Designing a nanobody against an antibiotic biosynthesis monooxygenase

The target was an antibiotic biosynthesis monooxygenase from Actinomycetes, or possibly one domain of it.

Target sequence: MSEVRLTGQLICTDAHELAVVEEHLPDHIARTRAELGCLAFSVDQTREPLIWQVSERFADPAAFATHQERVASNERGQATAGIERRYSVDGMPATDS

Starting nanobody, numbered sequentially: QVQLVETGGGLVQPGGSLRLSCTASGFAVGSYIMNWVRQAPGKGLEWLSGIFWGGGLSYYADSVKGRFTISRDNAKNTLYLQMNSLQPDDTAVYFCARMDLTGGKLFVDYWGQGTQVTVSS

Co-folded model of the target and the binder:
Amino acid sequence: MSEVRLTGQLICTDAHELAVVEEHLPDHIARTRAELGCLAFSVDQTREPLIWQVSERFADPAAFATHQERVASNERGQATAGIERRYSVDGMPATDS
Amino acid sequence: QVQLVETGGGLVQPGGSLRLSCTASGFAVGSYIMNWVRQAPGKGLEWLSGIFWGGGLSYYADSVKGRFTISRDNAKNTLYLQMNSLQPDDTAVYFCARMDLTGGKLFVDYWGQGTQVTVSS
Repeated sequence: MSEVRLTGQLICTDAHELAVVEEHLPDHIARTRAELGCLAFSVDQTREPLIWQVSERFADPAAFATHQERVASNERGQATAGIERRYSVDGMPATDS
Repeated sequence: QVQLVETGGGLVQPGGSLRLSCTASGFAVGSYIMNWVRQAPGKGLEWLSGIFWGGGLSYYADSVKGRFTISRDNAKNTLYLQMNSLQPDDTAVYFCARMDLTGGKLFVDYWGQGTQVTVSS
């Protein structure tokens, strides 16, 4: 199984979006790191305060897809849904079937 | 019955553009991870791009990043691949594929028939 890596930036446009990120991020990180198949998960503010560097590693495509399903169904975590994301995902081949 | 039907292939000169469509029946495209996959003559499958449910996250192979764009129109139940800056190496049969996540496993359960794209001067 090939691990899946996501890297990129979460790009806030103003102080309001930044405050939303800061409010929700600690719980999101803790919950994500507790997921089966999460190998690494970080969201770190860059030298540009509105820009966050995102790095994720998951054990396989199924683990990454499971994480994406949880995020998509998150009733209270959607507060950040409108914030621009510039992500690159590597290692998302289909299954070996 | 689930079906996936690709259209929009054809012959194009290097540097040209094509837009592929994959029309689905028997299920809603927005409820599954949908993919584009190609097979060049004498080669194995190359996974090009996918789009997650909800439409917010897409992924691309390095070979097509910046040139190809995956998208979805839920009202028409159709998946798209916009292909720009096409080169001879892009010549292949292009397939759409539905992926399913069941029991912690991710697998393709349905394939389209494919559409031929030929990039030649």

All structures and binding outcomes here were computed predictions, and none was measured.

The first mutant carried Gly104Tyr in the binder's CDR3, where the glycine only grazed target Ala62. The modelled interaction became far weaker, and the starting design remained the incumbent. The mutant could not be placed reliably on the target. The loop may have needed glycine's flexibility or lacked room for a ring.

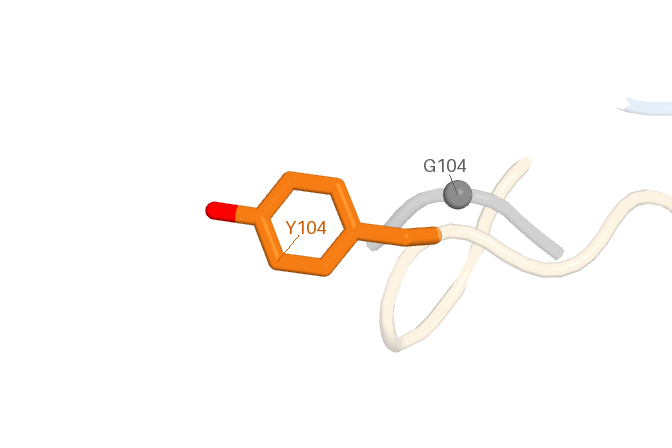
Gly104Tyr is overlaid on the incumbent's pose, with the old residue gray and the new orange; target residues, blue in other close-ups, are too distant to appear. Dashes in these pictures mark polar contacts in a single prediction; the text follows the consensus of the predictions, so the two can differ.

Met99Tyr changed a CDR3 residue that had no consistent contact with the target. This mutant was superior by the score and became the incumbent. Tyr99 lay against target Pro93 and hydrogen-bonded to its backbone. Aromatic rings pack well on proline, and tyrosine adds a hydroxyl, which probably explained the gain. The whole pose also shifted: binder Leu45 reached target Ala94, and binder Trp47 left target Pro93 and picked up Val89 and Met92.

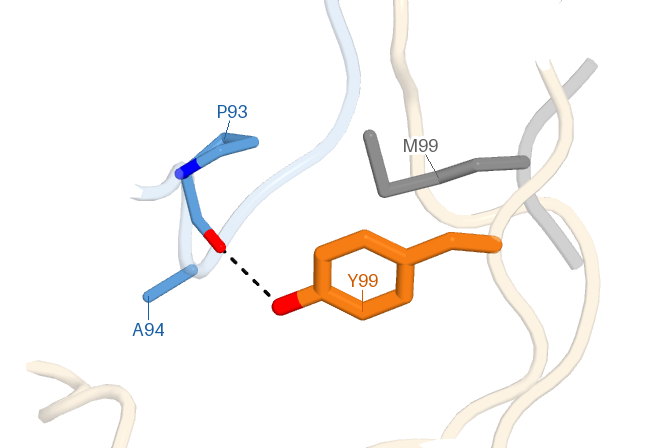
Met99Tyr is shown with target Pro93 and Ala94.

Leu57Val/Tyr99Trp shortened a CDR2 leucine resting on target Arg85 and replaced the new tyrosine on target Pro93. The modelled interaction was much weaker, and no dependable pose emerged. Shorter reach at 57 or the missing hydroxyl at 99 could have contributed.

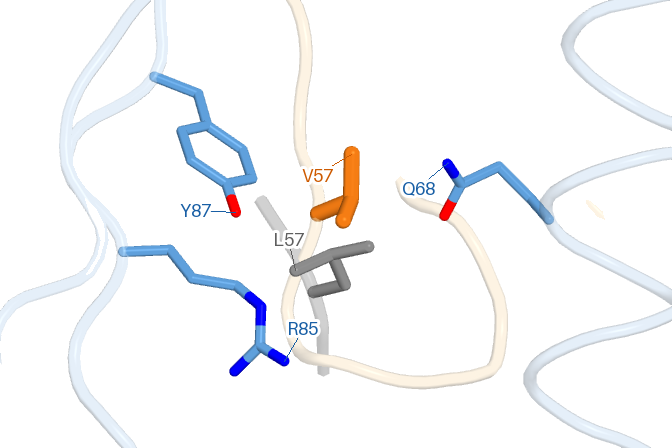
Leu57Val is shown with target Gln68, Arg85 and Tyr87.

Next came Trp53Lys/Leu57Val/Lys105Val/Val108Ile. Binder Trp53 had leaned on target Glu69 and Leu57 on target Arg85, while Lys105 skimmed target Ala62 and Val108 skimmed target Ala94 to Asp96. The mutant was far inferior by the score, and its placement was uncertain. Lysine can pair with glutamate, but any such benefit at 53 was apparently outweighed.

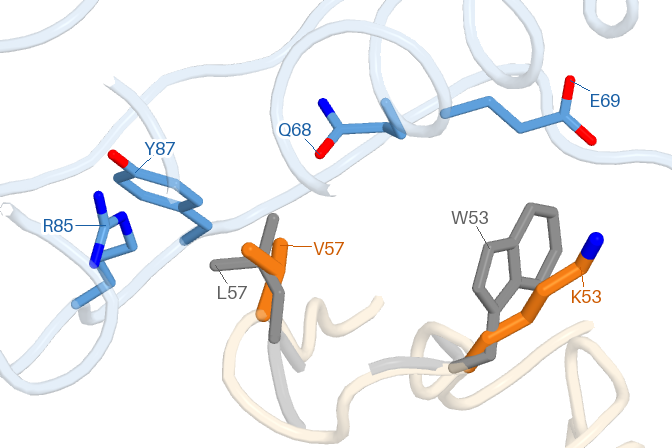
Leu57Val and Trp53Lys are overlaid on the incumbent's pose with target Gln68, Glu69, Arg85 and Tyr87.

Ile33Leu/Leu57Phe altered a CDR1 residue that brushed target Ala65, along with the leucine on target Arg85. The modelled interaction strengthened, and both changes were carried forward. Phe57 kept the contact with target Arg85 and added Ala81, whereas Leu33 only grazed target Met92. The broader ring was the likelier contributor, although neither change was tested alone.

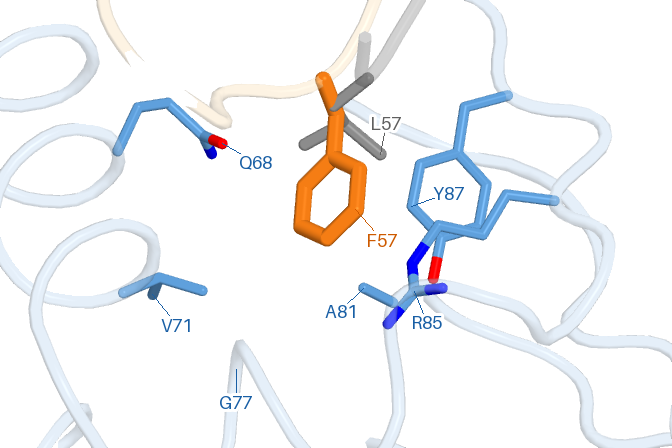
Leu57Phe is shown with target residues including Gln68, Ala81, Arg85 and Tyr87.

Gly56Asp/Tyr59Val lay within CDR2. Gly56 had scarcely met target Ala72, while Tyr59 had packed against target Leu6, Phe64, Gln68, Tyr87 and Val89 and hydrogen-bonded to Gln68. By the score this mutant was superior, and it became the incumbent. Val59 retained only target Val89, Asp56 had no regular partner, and binder Phe52 lost target Ala65. However, binder Phe57 now reached target Gln68 and Tyr87. Trimming one side chain may have let its neighbour settle in, so a residue with many contacts was not necessarily indispensable.

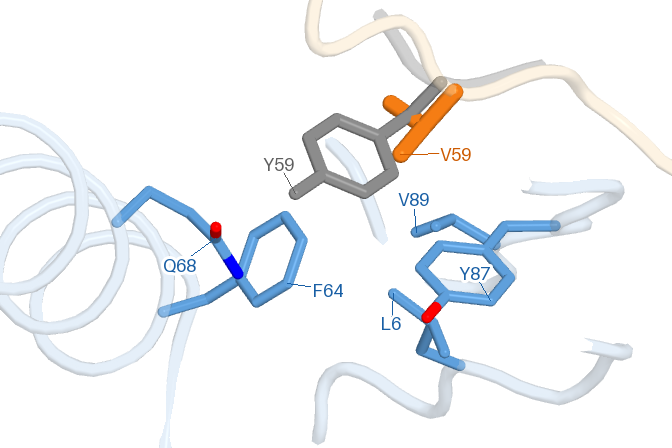
Tyr59Val is shown with target Leu6, Phe64, Gln68, Tyr87 and Val89.

Tyr99Met/Phe107Asn replaced two CDR3 rings, one on target Pro93 and the other on target Ser97. The modelled interaction got weaker. Met99 still touched Pro93 but made no hydrogen bond, while Asn107 contacted target Asp96 and Ser97 and bonded to the latter's backbone. A bond to the probably mobile end of the chain may have been poor compensation for the one lost.

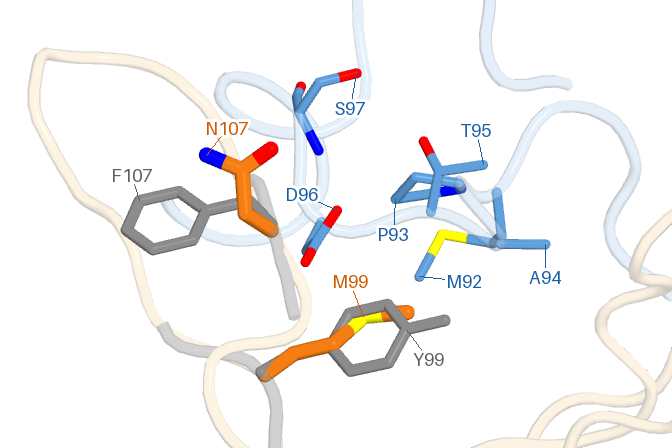
Phe107Asn and Tyr99Met are shown with target Met92 through Ser97.

Trp53Phe/Phe57Ile/Phe107Lys/Val108Ile spanned two loops. In CDR2, Trp53 had touched target Glu69, and Phe57 target Gln68, Arg85 and Tyr87. In CDR3, Phe107 had touched target Ser97, and Val108 target Thr95. The result was inferior by the score. Phe53 kept its partner and Ile108 added target Ala94, but Ile57 lost Gln68, Lys107 hardly reached Ser97, and binder Trp111 lost its hydrogen bond to target Asp96. Reduced aromatic surface was a plausible cause.

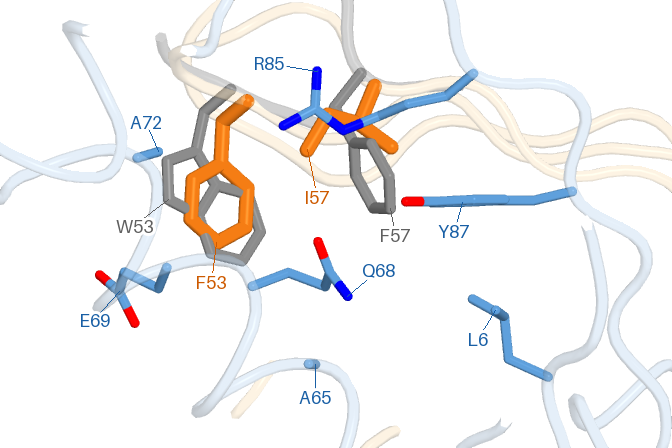
Phe57Ile and Trp53Phe are shown with target residues including Gln68, Glu69, Arg85 and Tyr87.

Phe57Val/Ser58Lys/Tyr99Trp/Phe107Thr changed Ser58, which had no lasting contact, and the rings facing target Gln68, Pro93 and Ser97. The modelled interaction was essentially unchanged, and the incumbent stayed. Val57 held only target Tyr87, which Lys58 also brushed. Trp99 covered target Met92 and Pro93, and Thr107 met target Asp96. Gains and losses may have cancelled. Val57 and Trp99 had together scored far worse earlier, so their effect seemed to depend on the surrounding residues.

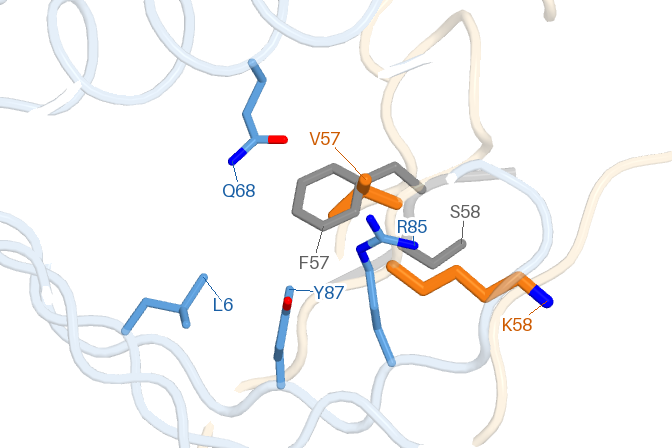
Phe57Val and Ser58Lys are shown with target Leu6, Gln68, Arg85 and Tyr87.

Leu33Ile/Asp56Gly/Phe57Val/Val59Tyr restored three starting residues and put valine at 57. Leu33 and Asp56 had made little or no contact, Phe57 had covered target Gln68, Arg85 and Tyr87, and Val59 had sat on target Val89. The modelled interaction weakened greatly. Tyr59 recovered all its former contacts, including the hydrogen bond, while Val57 touched only Arg85. This suggested that a large ring at 59 could not stand in for one at 57.

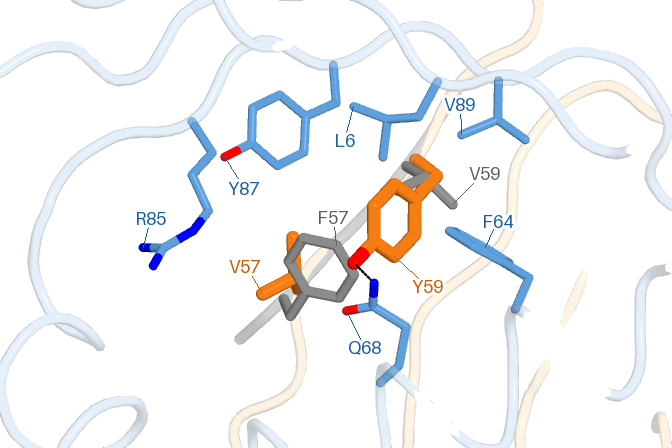
Val59Tyr and Phe57Val are shown with target Leu6, Phe64, Gln68, Arg85, Tyr87 and Val89.

Thr102Ser removed a methyl group from a CDR3 residue with no stable target contact. The mutant was about level by the score and was not adopted. Serine found no partner either, so the methyl group probably mattered little.

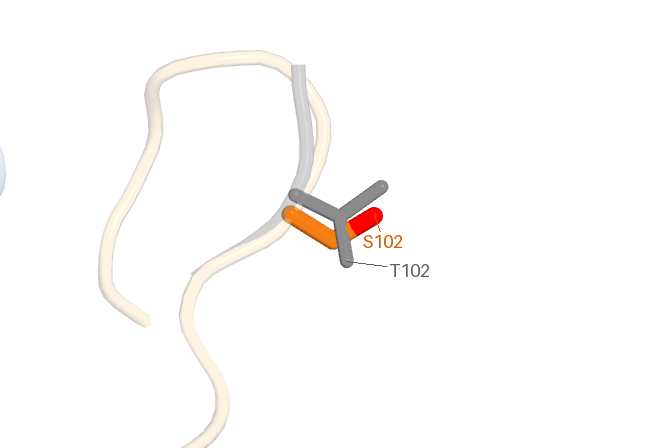
Thr102Ser is shown with no target residue near enough to draw.

Phe57Thr/Val59Tyr replaced the ring on target Gln68, Arg85 and Tyr87 and the valine on target Val89. A far weaker modelled interaction followed, with no trustworthy pose. Every mutant pairing Tyr59 with valine or threonine at 57 had now fared badly, perhaps because these short, branched side chains left too much of the target surface uncovered.

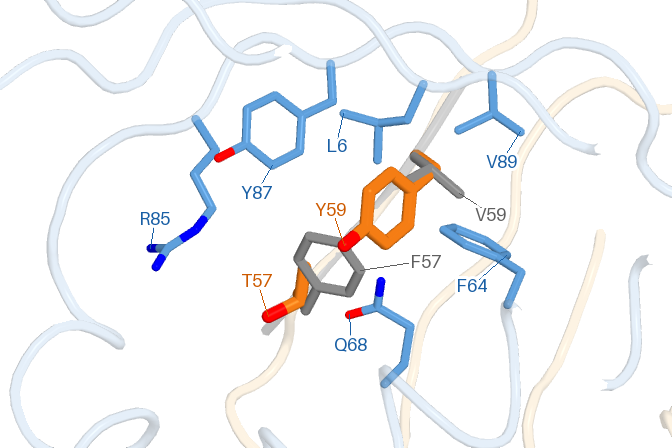
Val59Tyr and Phe57Thr are overlaid on the incumbent's pose with target residues including Gln68, Arg85, Tyr87 and Val89.

In Trp53Met/Phe57Ile/Tyr99Arg/Val108Thr, the outgoing residues had touched target Glu69, the patch around Tyr87, Pro93 and Thr95, respectively. This mutant was far inferior by the score. Its position on the target was unresolved, so contacts could not explain the drop, though removing three aromatic side chains at once was a likely cause.

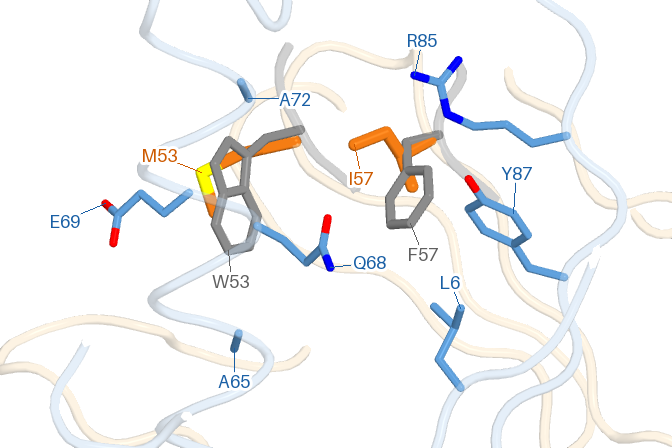
Phe57Ile and Trp53Met are overlaid on the incumbent's pose with target residues including Gln68, Glu69, Arg85 and Tyr87.

Ser31Asp/Leu33Ile/Ser58Val/Thr102Ser ranged over all three CDRs. Leu33 had grazed target Met92, and the others had no persistent contact. The modelled interaction got stronger, and all four changes entered the incumbent. Ile33 just brushed target Ala65, Val58 brushed target Tyr87, and Asp31 and Ser102 had no steady partners, so their own contacts explained little. Nearby, however, binder Trp53 gained target Gln68, Asp56 gained target Ala81, and Phe57 gained target Phe64. The changes may have acted indirectly by adjusting how CDR2 sat.

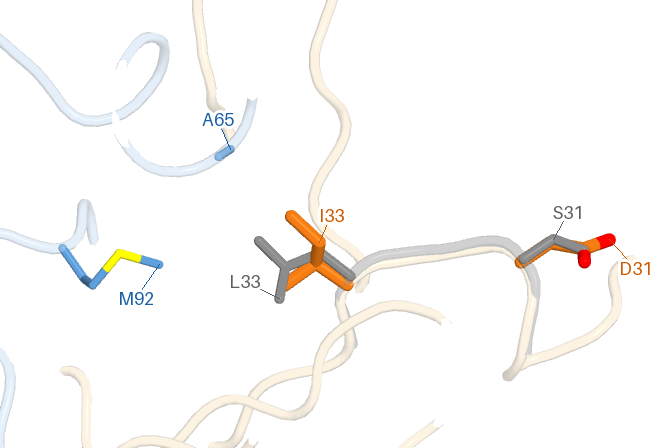
Leu33Ile and Ser31Asp are shown with target Ala65 and Met92.

Phe57Ile/Tyr99Met exchanged the ring now spanning target Phe64, Gln68, Arg85 and Tyr87, and the tyrosine bonded to target Pro93. By the score the mutant was far inferior, and it yielded no reliable pose. Both replacements were hydrophobic, which suggested that hydrophobicity alone was insufficient at this pair of positions.

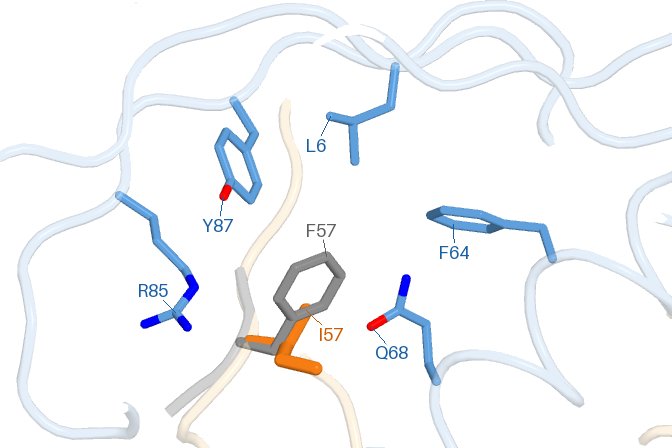
Phe57Ile is overlaid on the incumbent's pose with target Leu6, Phe64, Gln68, Arg85 and Tyr87.

Trp53Pro/Tyr99Trp changed the tryptophan lying across target Ala65, Gln68 and Glu69, together with the tyrosine on target Pro93. The modelled interaction was much weaker, and new contacts could not be assigned. Since Trp99 had been tolerated once, proline was a natural suspect, as it removes a broad ring and constrains the backbone. The two changes were not separated, however.

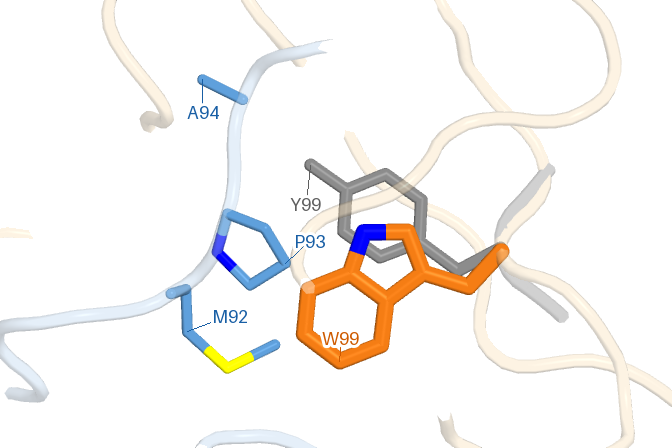
Tyr99Trp is overlaid on the incumbent's pose with target Met92, Pro93 and Ala94.

Trp53Leu/Asp56Gly/Tyr99Glu/Leu101Asp replaced the same two rings, as well as Asp56 on target Ala81 and Leu101 on target Ala62 and Ala65. It proved far inferior by the score and could not be positioned with confidence. Carboxylates are costly to strip of water, and proline and alanine offer no countercharge, which may have accounted for part of the loss.

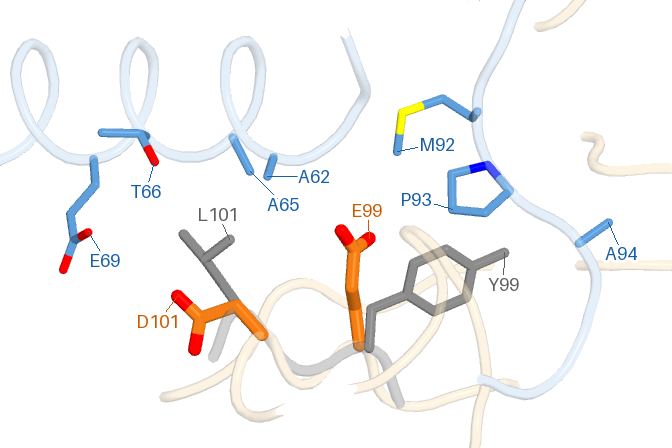
Leu101Asp and Tyr99Glu are overlaid on the incumbent's pose with target residues including Ala62, Ala65 and Pro93.

The best design overall was Ser31Asp/Gly56Asp/Leu57Phe/Ser58Val/Tyr59Val/Met99Tyr/Thr102Ser, with position 33 back at isoleucine. Its modelled interaction was far stronger than that of the starting nanobody, and its interface was predicted with confidence.

Final sequence: QVQLVETGGGLVQPGGSLRLSCTASGFAVGDYIMNWVRQAPGKGLEWLSGIFWGGDFVVYADSVKGRFTISRDNAKNTLYLQMNSLQPDDTAVYFCARYDLSGGKLFVDYWGQGTQVTVSS

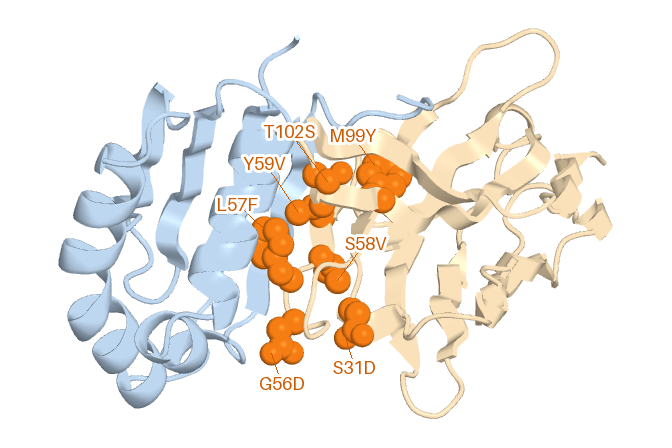
The final complex is shown with the target pale blue, the binder pale orange and the side chains that differ from the start as orange spheres.

The predictions favored a binder with aromatic side chains on three parts of this target. Phe57 bridged target Phe64 and Gln68 on a helix and Arg85 and Tyr87 on a strand, and did best with a small Val59 beside it on target Val89. Tyr99, the only gain isolated by a single change, gave target Pro93 both a ring and a backbone hydrogen bond. Trp53 covered target Ala65, Gln68 and Glu69, and every mutant lacking it was inferior by the score, though each carried other changes too.

Around these, the favored design kept hydrophobic Phe52, Leu101 and Leu106 against the target helix, and Phe107 and Val108 against the target's tail. The binder's framework also took part, although it was never varied. Leu45, Trp47 and Trp111 met the target between Val89 and Asp96, while Tyr60, Asp62 and Lys65 hydrogen-bonded along the target strand from Arg86 to Val89.

The predictions disfavored tyrosine in place of Gly104, valine or threonine at 57 combined with Tyr59, the loss of both rings at 57 and 99, and combinations that put charge at 99 or 101, opposite the target's proline and alanines.